# Mutations of a nanobody directed at a Gordonia DUF3263 protein

The target was a DUF3263 domain-containing protein from Gordonia.

Target sequence: MAINSKQQEMLQFETSWYSLGGGSSRQIIEQFGLSDRDFFSEVDRLVDTDPPEALSRAELRRMREVIRRRLWMAR

Starting nanobody, numbered sequentially: QLQLVESGGGLVQAGGSMRLSCAASGSISNYVMGWHRQAPGKQRELVAAIRDDSTFYDDSVKGRFTISRDNTKNTVYLQMNSLKVEDTAVYYCARNDRDDYGIFDYWGQGTQVTVSS

Predicted structure:
């Protein structure tokens, strides 16, 4: 299933940042114009449907855990 | 400036229990407080976090660790039960102050936890 260029950018961004706790809220607003809630909700969906090819299963588990944490903080 | 001081670490046998404390020099009310750990050769990782009555746990510690707070003493606790050798790390207390939830603003010096088999 194809994803649009903004969705690809969001996924690429978080692939670069998940190991450091996820991209900062300031960077996310600046680059995507999104709240943490909206950004991480979308990336959560994207990882389920179009997981990054560059990440192993273990790395994907770690990325999902970071996403879950950031959604919890955003409530 | 806020200061965070961890205590309670040490040597413990696998299967044992330990309680860490984090004394803050100021208020912890309405902030996200977190416990992180860093094992040798690994990146620092969030273990548990608390905001008001809501808690978050890394999957590796769910059911074994409990984070709690006492706002009147400005202290955060981490109760660690059923400890495993894999839990060996320096444990850090941290506070998030900003709208930027990707950043913890204040960090303690850390307390060593060593779990022996």
């Amino acid at each position: 299933m194809a994803i649009n260029s903004k969705q690809q950018e969001m996924l690429q961004f978080e692939t670069s940042w998940y190991s450091l706790g996820g991209g900062s809220s300031r960077q996310i607003i600046e680059q995507f114009g999104l709240s943490d809630r909206d950004f991480f909700s979308e990336v959560d969906r994207l990882v389920d449907t179009d997981p990054p090819e560059a990440l192993s299963r273990a790395e994907l588990r770690r990325m999902r855990e970071v996403i879950r944490r950031r959604l919890w903080m955003a409530r | 400036q806020l200061q965070l001081v961890e205590s309670g670490g040490g040597l413990v046998q696998a299967g044992g229990s330990m309680r860490l404390s984090c004394a803050a020099s100021g208020s912890i009310s309405n902030y996200v407080m977190g416990w992180h750990r860093q094992a040798p050769g690994k990146q620092r990782e969030l273990v548990a976090a608390i905001r008001d009555d809501s808690t978050f746990y890394d999957d590796s510690v769910k059911g074994r660790f409990t984070i709690s707070r006492d706002n009147t003493k400005n202290t955060v606790y981490l109760q660690m039960n059923s400890l495993k050798v894999e839990d060996t790390a320096v444990y850090y207390c941290a506070r998030n102050d900003r709208d930027d939830y990707g950043i913890f603003d204040y960090w303690g010096q850390g307390t060593q936890v060593t779990v022996s088999s």

All structures and binding outcomes were predicted, and none was tested experimentally.

## R51K+N96A

The binder's Arg51 (CDR2) hydrogen-bonded to the backbone of target Trp72, Met73 and Arg75, while its Asn96 (CDR3) lay against Met73. Carrying R51K+N96A, the binder was predicted to attach about as firmly as the starting design, which remained the template for further mutation. Lys51 kept the bonds to Met73 and Arg75, suggesting that another cation could serve, while Ala96 only grazed Met73.

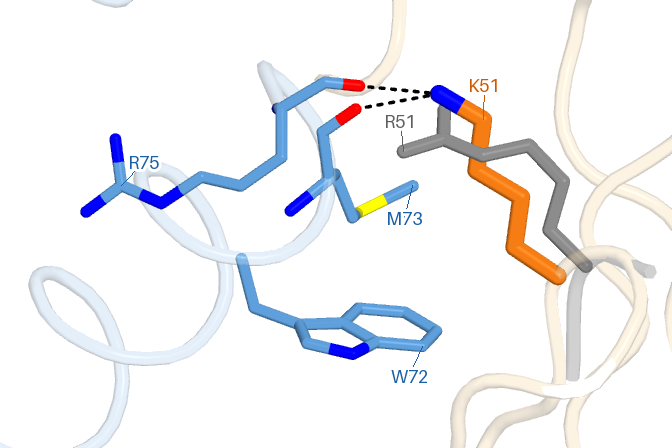
R51K beside target Trp72, Met73 and Arg75, with the old side chain gray, the new one orange and target residues blue. In every panel, a dashed line is a polar contact in that particular model; some don't hold up in repeat predictions, and the text doesn't count them.

## T55A+R98K

The backbone of Thr55 (CDR2) hydrogen-bonded to target Trp72, whereas Arg98 (CDR3) had no stable contact. Against the template, T55A+R98K was predicted to give a better binder, and both mutations were carried forward. Ala55 scarcely reached Trp72, Lys98 found no partner, and backbone bonds were lost elsewhere. The contacts did not explain the gain, and neither mutation could be credited alone.

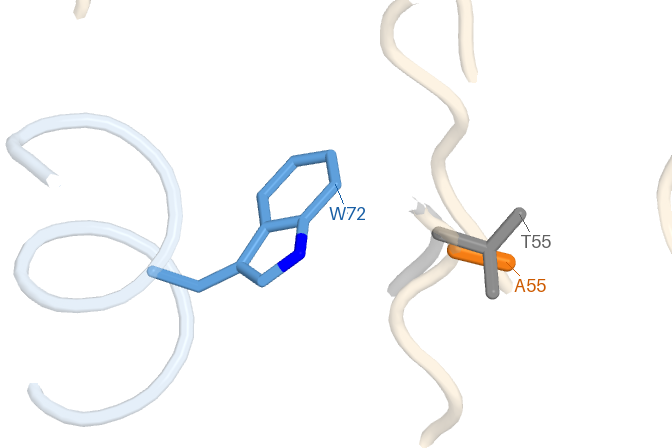
T55A beside target Trp72.

## S54R

Ser54 (CDR2) hydrogen-bonded to target Trp72. With S54R, the modelled complex appeared less stable than the template, so serine stayed. Arg54 merely brushed target Trp72 and Arg75, and the binder's Arg51 lost part of its hold. A long cation probably fitted poorly where a small hydroxyl had sufficed.

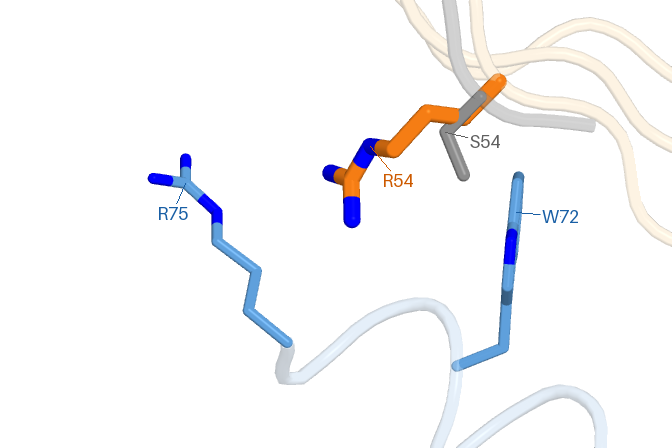
S54R beside target Trp72 and Arg75.

## Y101F

Tyr101 (CDR3) rested on target Met73. With Y101F applied, predicted binding was greatly reduced, and the mutant was dropped. Phe101 nevertheless touched target Met73 and Ala74 and made a backbone hydrogen bond to Ser25, so the contacts left the loss unexplained.

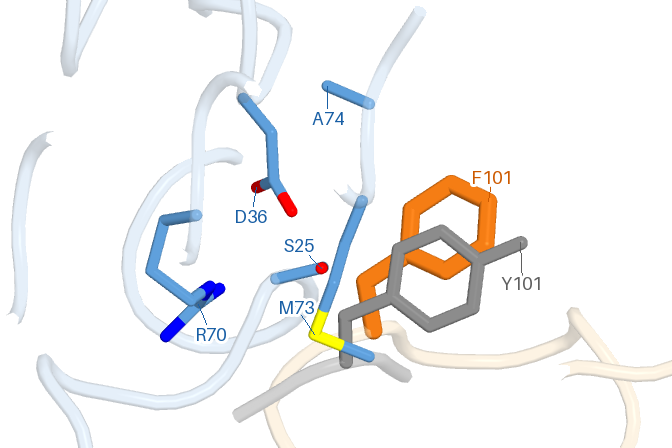
Y101F among target Ser25, Asp36, Arg70, Met73 and Ala74.

## V32A

Val32 (CDR1) sat against target Trp72 and Met73. The V32A mutant was expected to attach with about equal firmness, and the template stood. Ala32 retained only Met73, but new contacts from binder Ser54 and Tyr101 may have compensated.

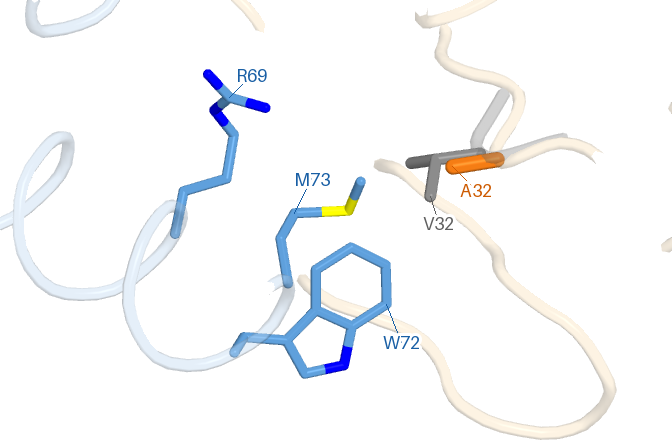
V32A near target Arg69, Trp72 and Met73.

## A55T+D105L

Ala55 (CDR2) lightly touched target Trp72, and Asp105 (CDR3) had no lasting contact. Against the template, A55T+D105L was predicted to give a far poorer binder and was discarded. Thr55 regained its backbone bond to Trp72, Leu105 engaged nothing on the target, and binder Arg51 lost contacts with Trp72 and Met73. That loss may have mattered, but the mutations' effects could not be separated.

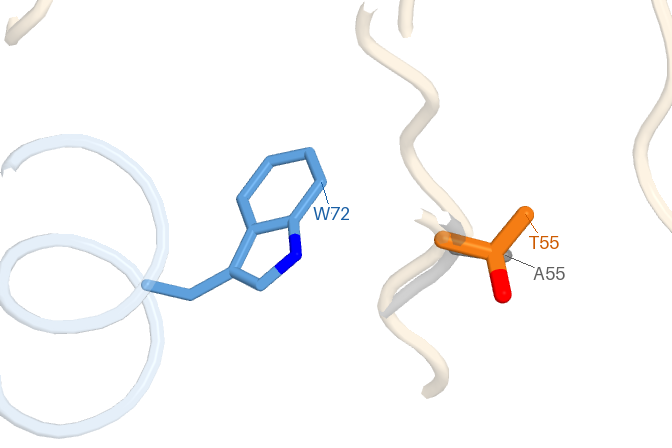
A55T beside target Trp72.

## R51L+D100Y

The binder's Arg51 held the target's C-terminal backbone, while Asp100 (CDR3) touched target Ser24 and hydrogen-bonded to Ser25 and Arg26. Carrying R51L+D100Y, the computed complex appeared far less stable than the template, which was retained. The mutant could not be placed reliably, plausibly because two polar anchors had been removed together.

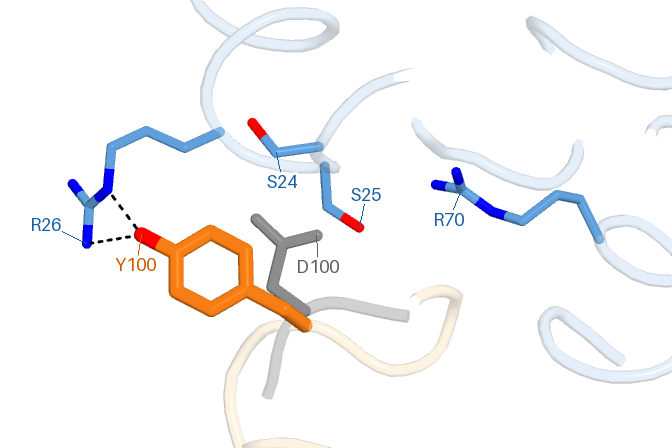
D100Y of the double mutant, with target Ser24, Ser25, Arg26 and Arg70.

## D100Y

The binder's Asp100, which engaged target Ser24 to Arg26, was next replaced alone. With D100Y applied, predicted binding fell sharply, and aspartate was kept. Again no dependable binding mode emerged, so this mutation was damaging even with Arg51 intact. A bulky ring presumably could not replace a compact carboxylate accepting hydrogen bonds from the target's backbone.

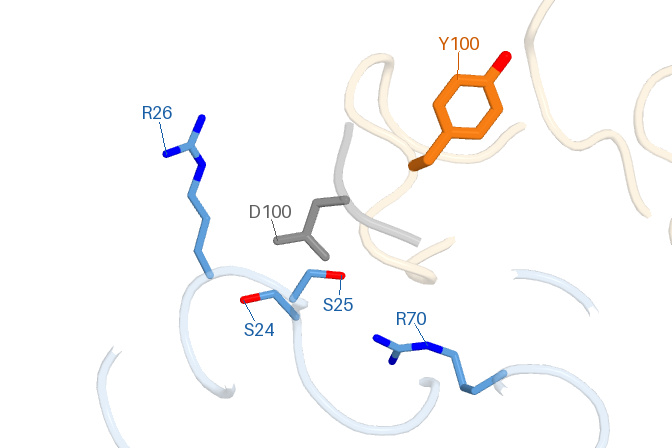
D100Y with target Ser24, Ser25, Arg26 and Arg70.

## R51K+N96D

In the template, Arg51 bonded to the backbone of target Trp72, Met73 and Arg75, and binder Asn96 touched Met73. Carrying R51K+N96D, the binder was predicted to attach much less firmly, and neither mutation was kept. Of those bonds, Lys51 preserved only the one to Met73, Asp96 hardly reached target Arg69 or Met73, and binder Asp100 lost contacts. Since R51K had been tolerated alongside N96A, suspicion fell on a short carboxylate without a firm partner, although no mutant isolated it.

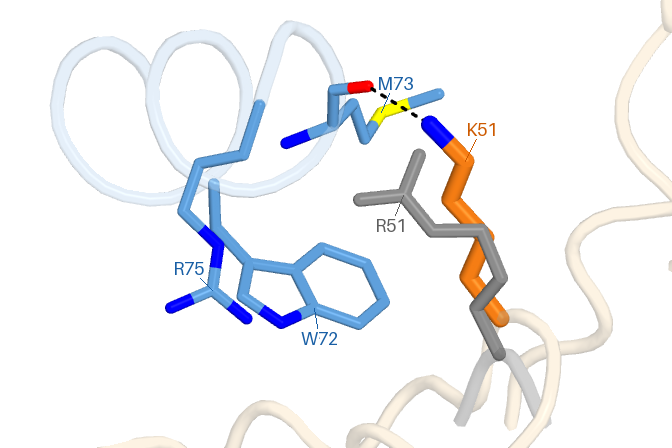
R51K beside target Trp72, Met73 and Arg75.

## A49S

Ala49 (CDR2) lay against target Trp72. Relative to the template, A49S was predicted to improve the binder, and it was adopted. Ser49 kept that contact and added a hydrogen bond to target Arg69. The hydroxyl apparently supplied a polar partner while remaining small enough to fit beside the tryptophan.

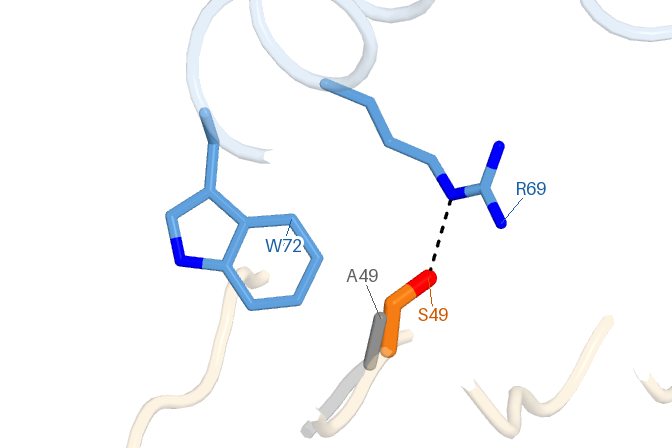
A49S beside target Arg69 and Trp72.

## G102L

Gly102 (CDR3) skimmed target Leu20, Gly23, Ser24, Ser25 and Arg70. With G102L, the modelled complex appeared much less stable than the template, and glycine stayed. Leu102 pressed on target Gly21 and Arg69, while binder Gln43, Glu45 and Asp58 lost polar links to target Arg61 or Arg62. Making room for the side chain probably shifted the binder.

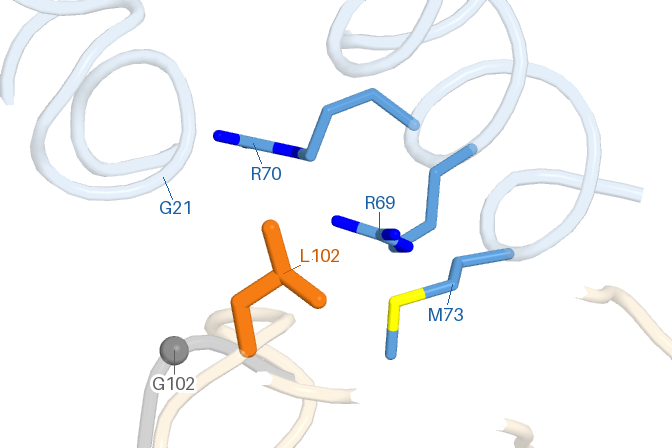
G102L near target Gly21, Arg69, Arg70 and Met73, with the old binder laid onto the new pose.

## N96E

By now, binder Asn96 hydrogen-bonded to target Arg69 as well as touching Met73. With N96E applied, predicted binding was enhanced, and this mutant became the template. Glu96 formed a salt bridge with Arg69 and still met Met73. Elsewhere, binder Tyr57 and Asp59 gained backbone bonds, though Glu45 lost a salt bridge. Glutamate's extra methylene probably allowed a charge pairing that aspartate had been too short to make.

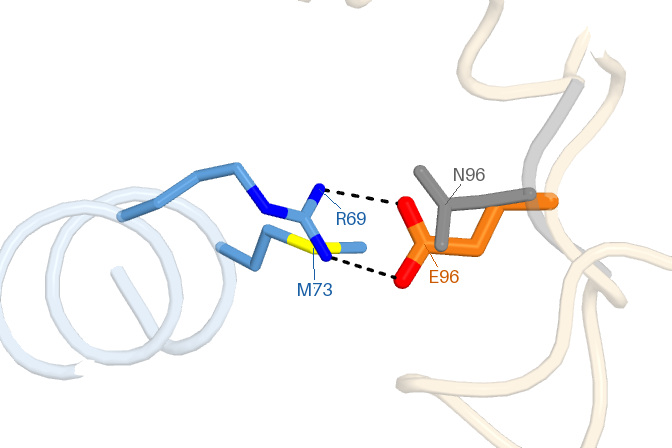
N96E beside target Arg69 and Met73.

## Y101I

The binder's Tyr101 now bonded through its backbone to target Ser25 and Arg70 and leaned on Met73. Carrying Y101I, the binder was expected to attach about as firmly, so the template was unchanged. Ile101 preserved these contacts, suggesting that neither ring nor hydroxyl was essential in this template.

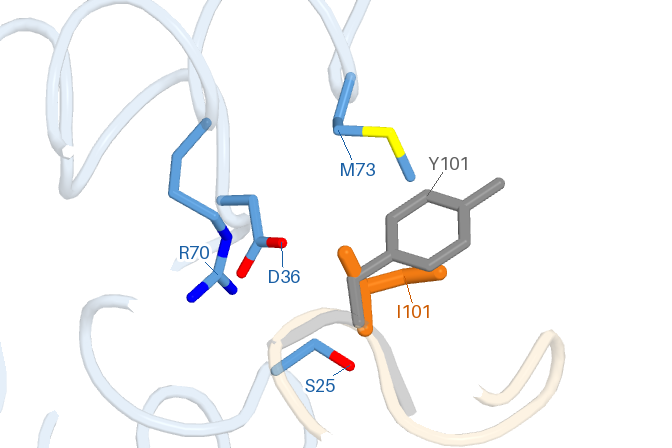
Y101I among target Ser25, Asp36, Arg70 and Met73.

## S49R+G102R

The binder's Ser49 contacted target Arg69 and Trp72, and its Gly102 grazed the target loop around Gly21. Against the template, S49R+G102R was predicted to leave a much poorer binder and was set aside. No credible pose was found. Large cations likely suited neither these close quarters nor the arginine-rich target helix, though their separate effects were unknown.

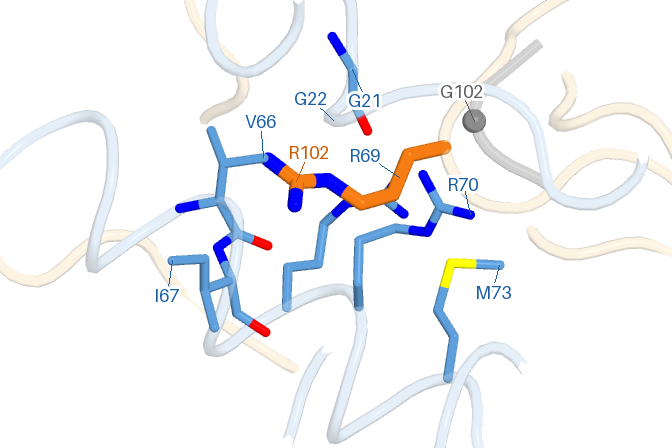
G102R near target Gly21, Val66, Arg69, Arg70 and Met73, with the mutant laid onto the earlier design's pose.

## F56Y

Phe56 (CDR2) lay across target Arg68, Arg69 and Trp72. Carrying F56Y, the computed complex appeared less stable than the template, so phenylalanine remained. Tyr56 kept the packing and added hydrogen bonds to target Glu65, but binder Tyr57 lost its backbone bond to Arg68. Accommodating the hydroxyl may have displaced the adjoining backbone.

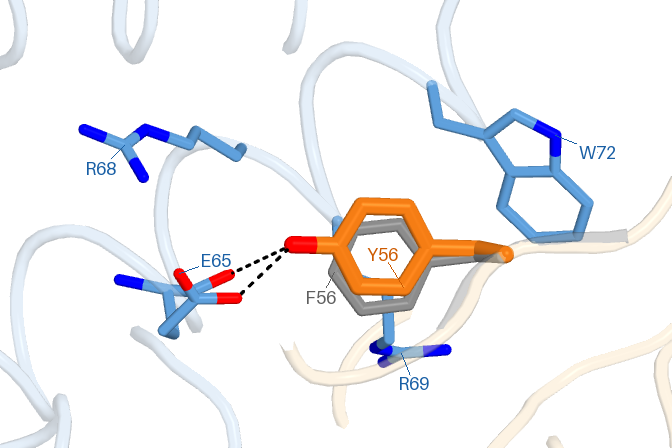
F56Y among target Glu65, Arg68, Arg69 and Trp72.

## D99E

Asp99 (CDR3) made only glancing contact with target Arg26. With D99E applied, predicted binding was roughly maintained, and the mutation was not adopted. Glu99 remained just as peripheral, which probably explained why length mattered little.

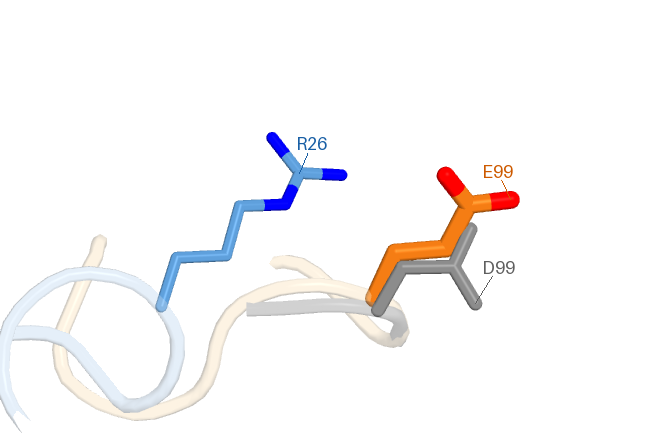
D99E beside target Arg26.

## The design carrying A49S+T55A+N96E+R98K

The best design combined A49S+T55A+N96E+R98K. It was predicted to bind far better than the starting nanobody, through a confidently modelled interface.

Final sequence: QLQLVESGGGLVQAGGSMRLSCAASGSISNYVMGWHRQAPGKQRELVASIRDDSAFYDDSVKGRFTISRDNTKNTVYLQMNSLKVEDTAVYYCAREDKDDYGIFDYWGQGTQVTVSS

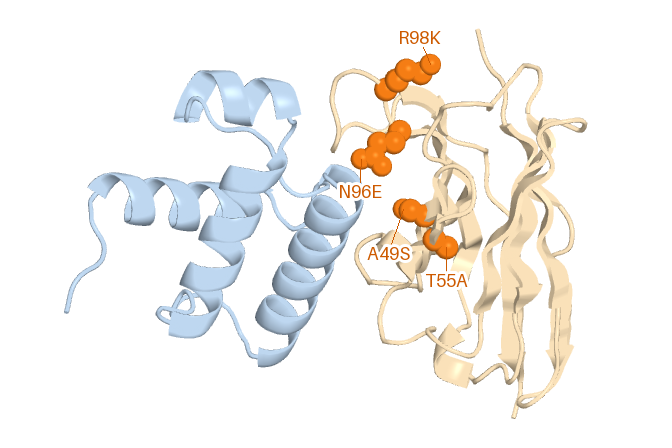
The final complex, with the target pale blue, the binder pale orange and side chains differing from the start as orange spheres.

The predictions favored a binder that covered target Trp72 and Met73 and offered polar partners to the nearby arginines. On the binder, this meant phenylalanine at 56, a small hydroxyl at 49 and 54, and an acid at 96 long enough to reach target Arg69. A cation at 51 held the target's C-terminal backbone, while binder Glu45, Asp58 and Asp59 paired with target Arg62, Arg61 and Arg68, respectively. In CDR3, Asp100 and the backbone of residue 101 anchored the region around target Ser25, with glycine preferred at 102. Binder Ala55 and Lys98 were supported only as a pair.

The models tolerated V32A, Y101I and D99E, but disfavored bulky replacements at 54, 100 and 102, as well as the combinations S49R+G102R, R51K+N96D and A55T+D105L. They also disfavored Y101F and F56Y, showing that a conservative mutation could add contacts and still weaken predicted binding.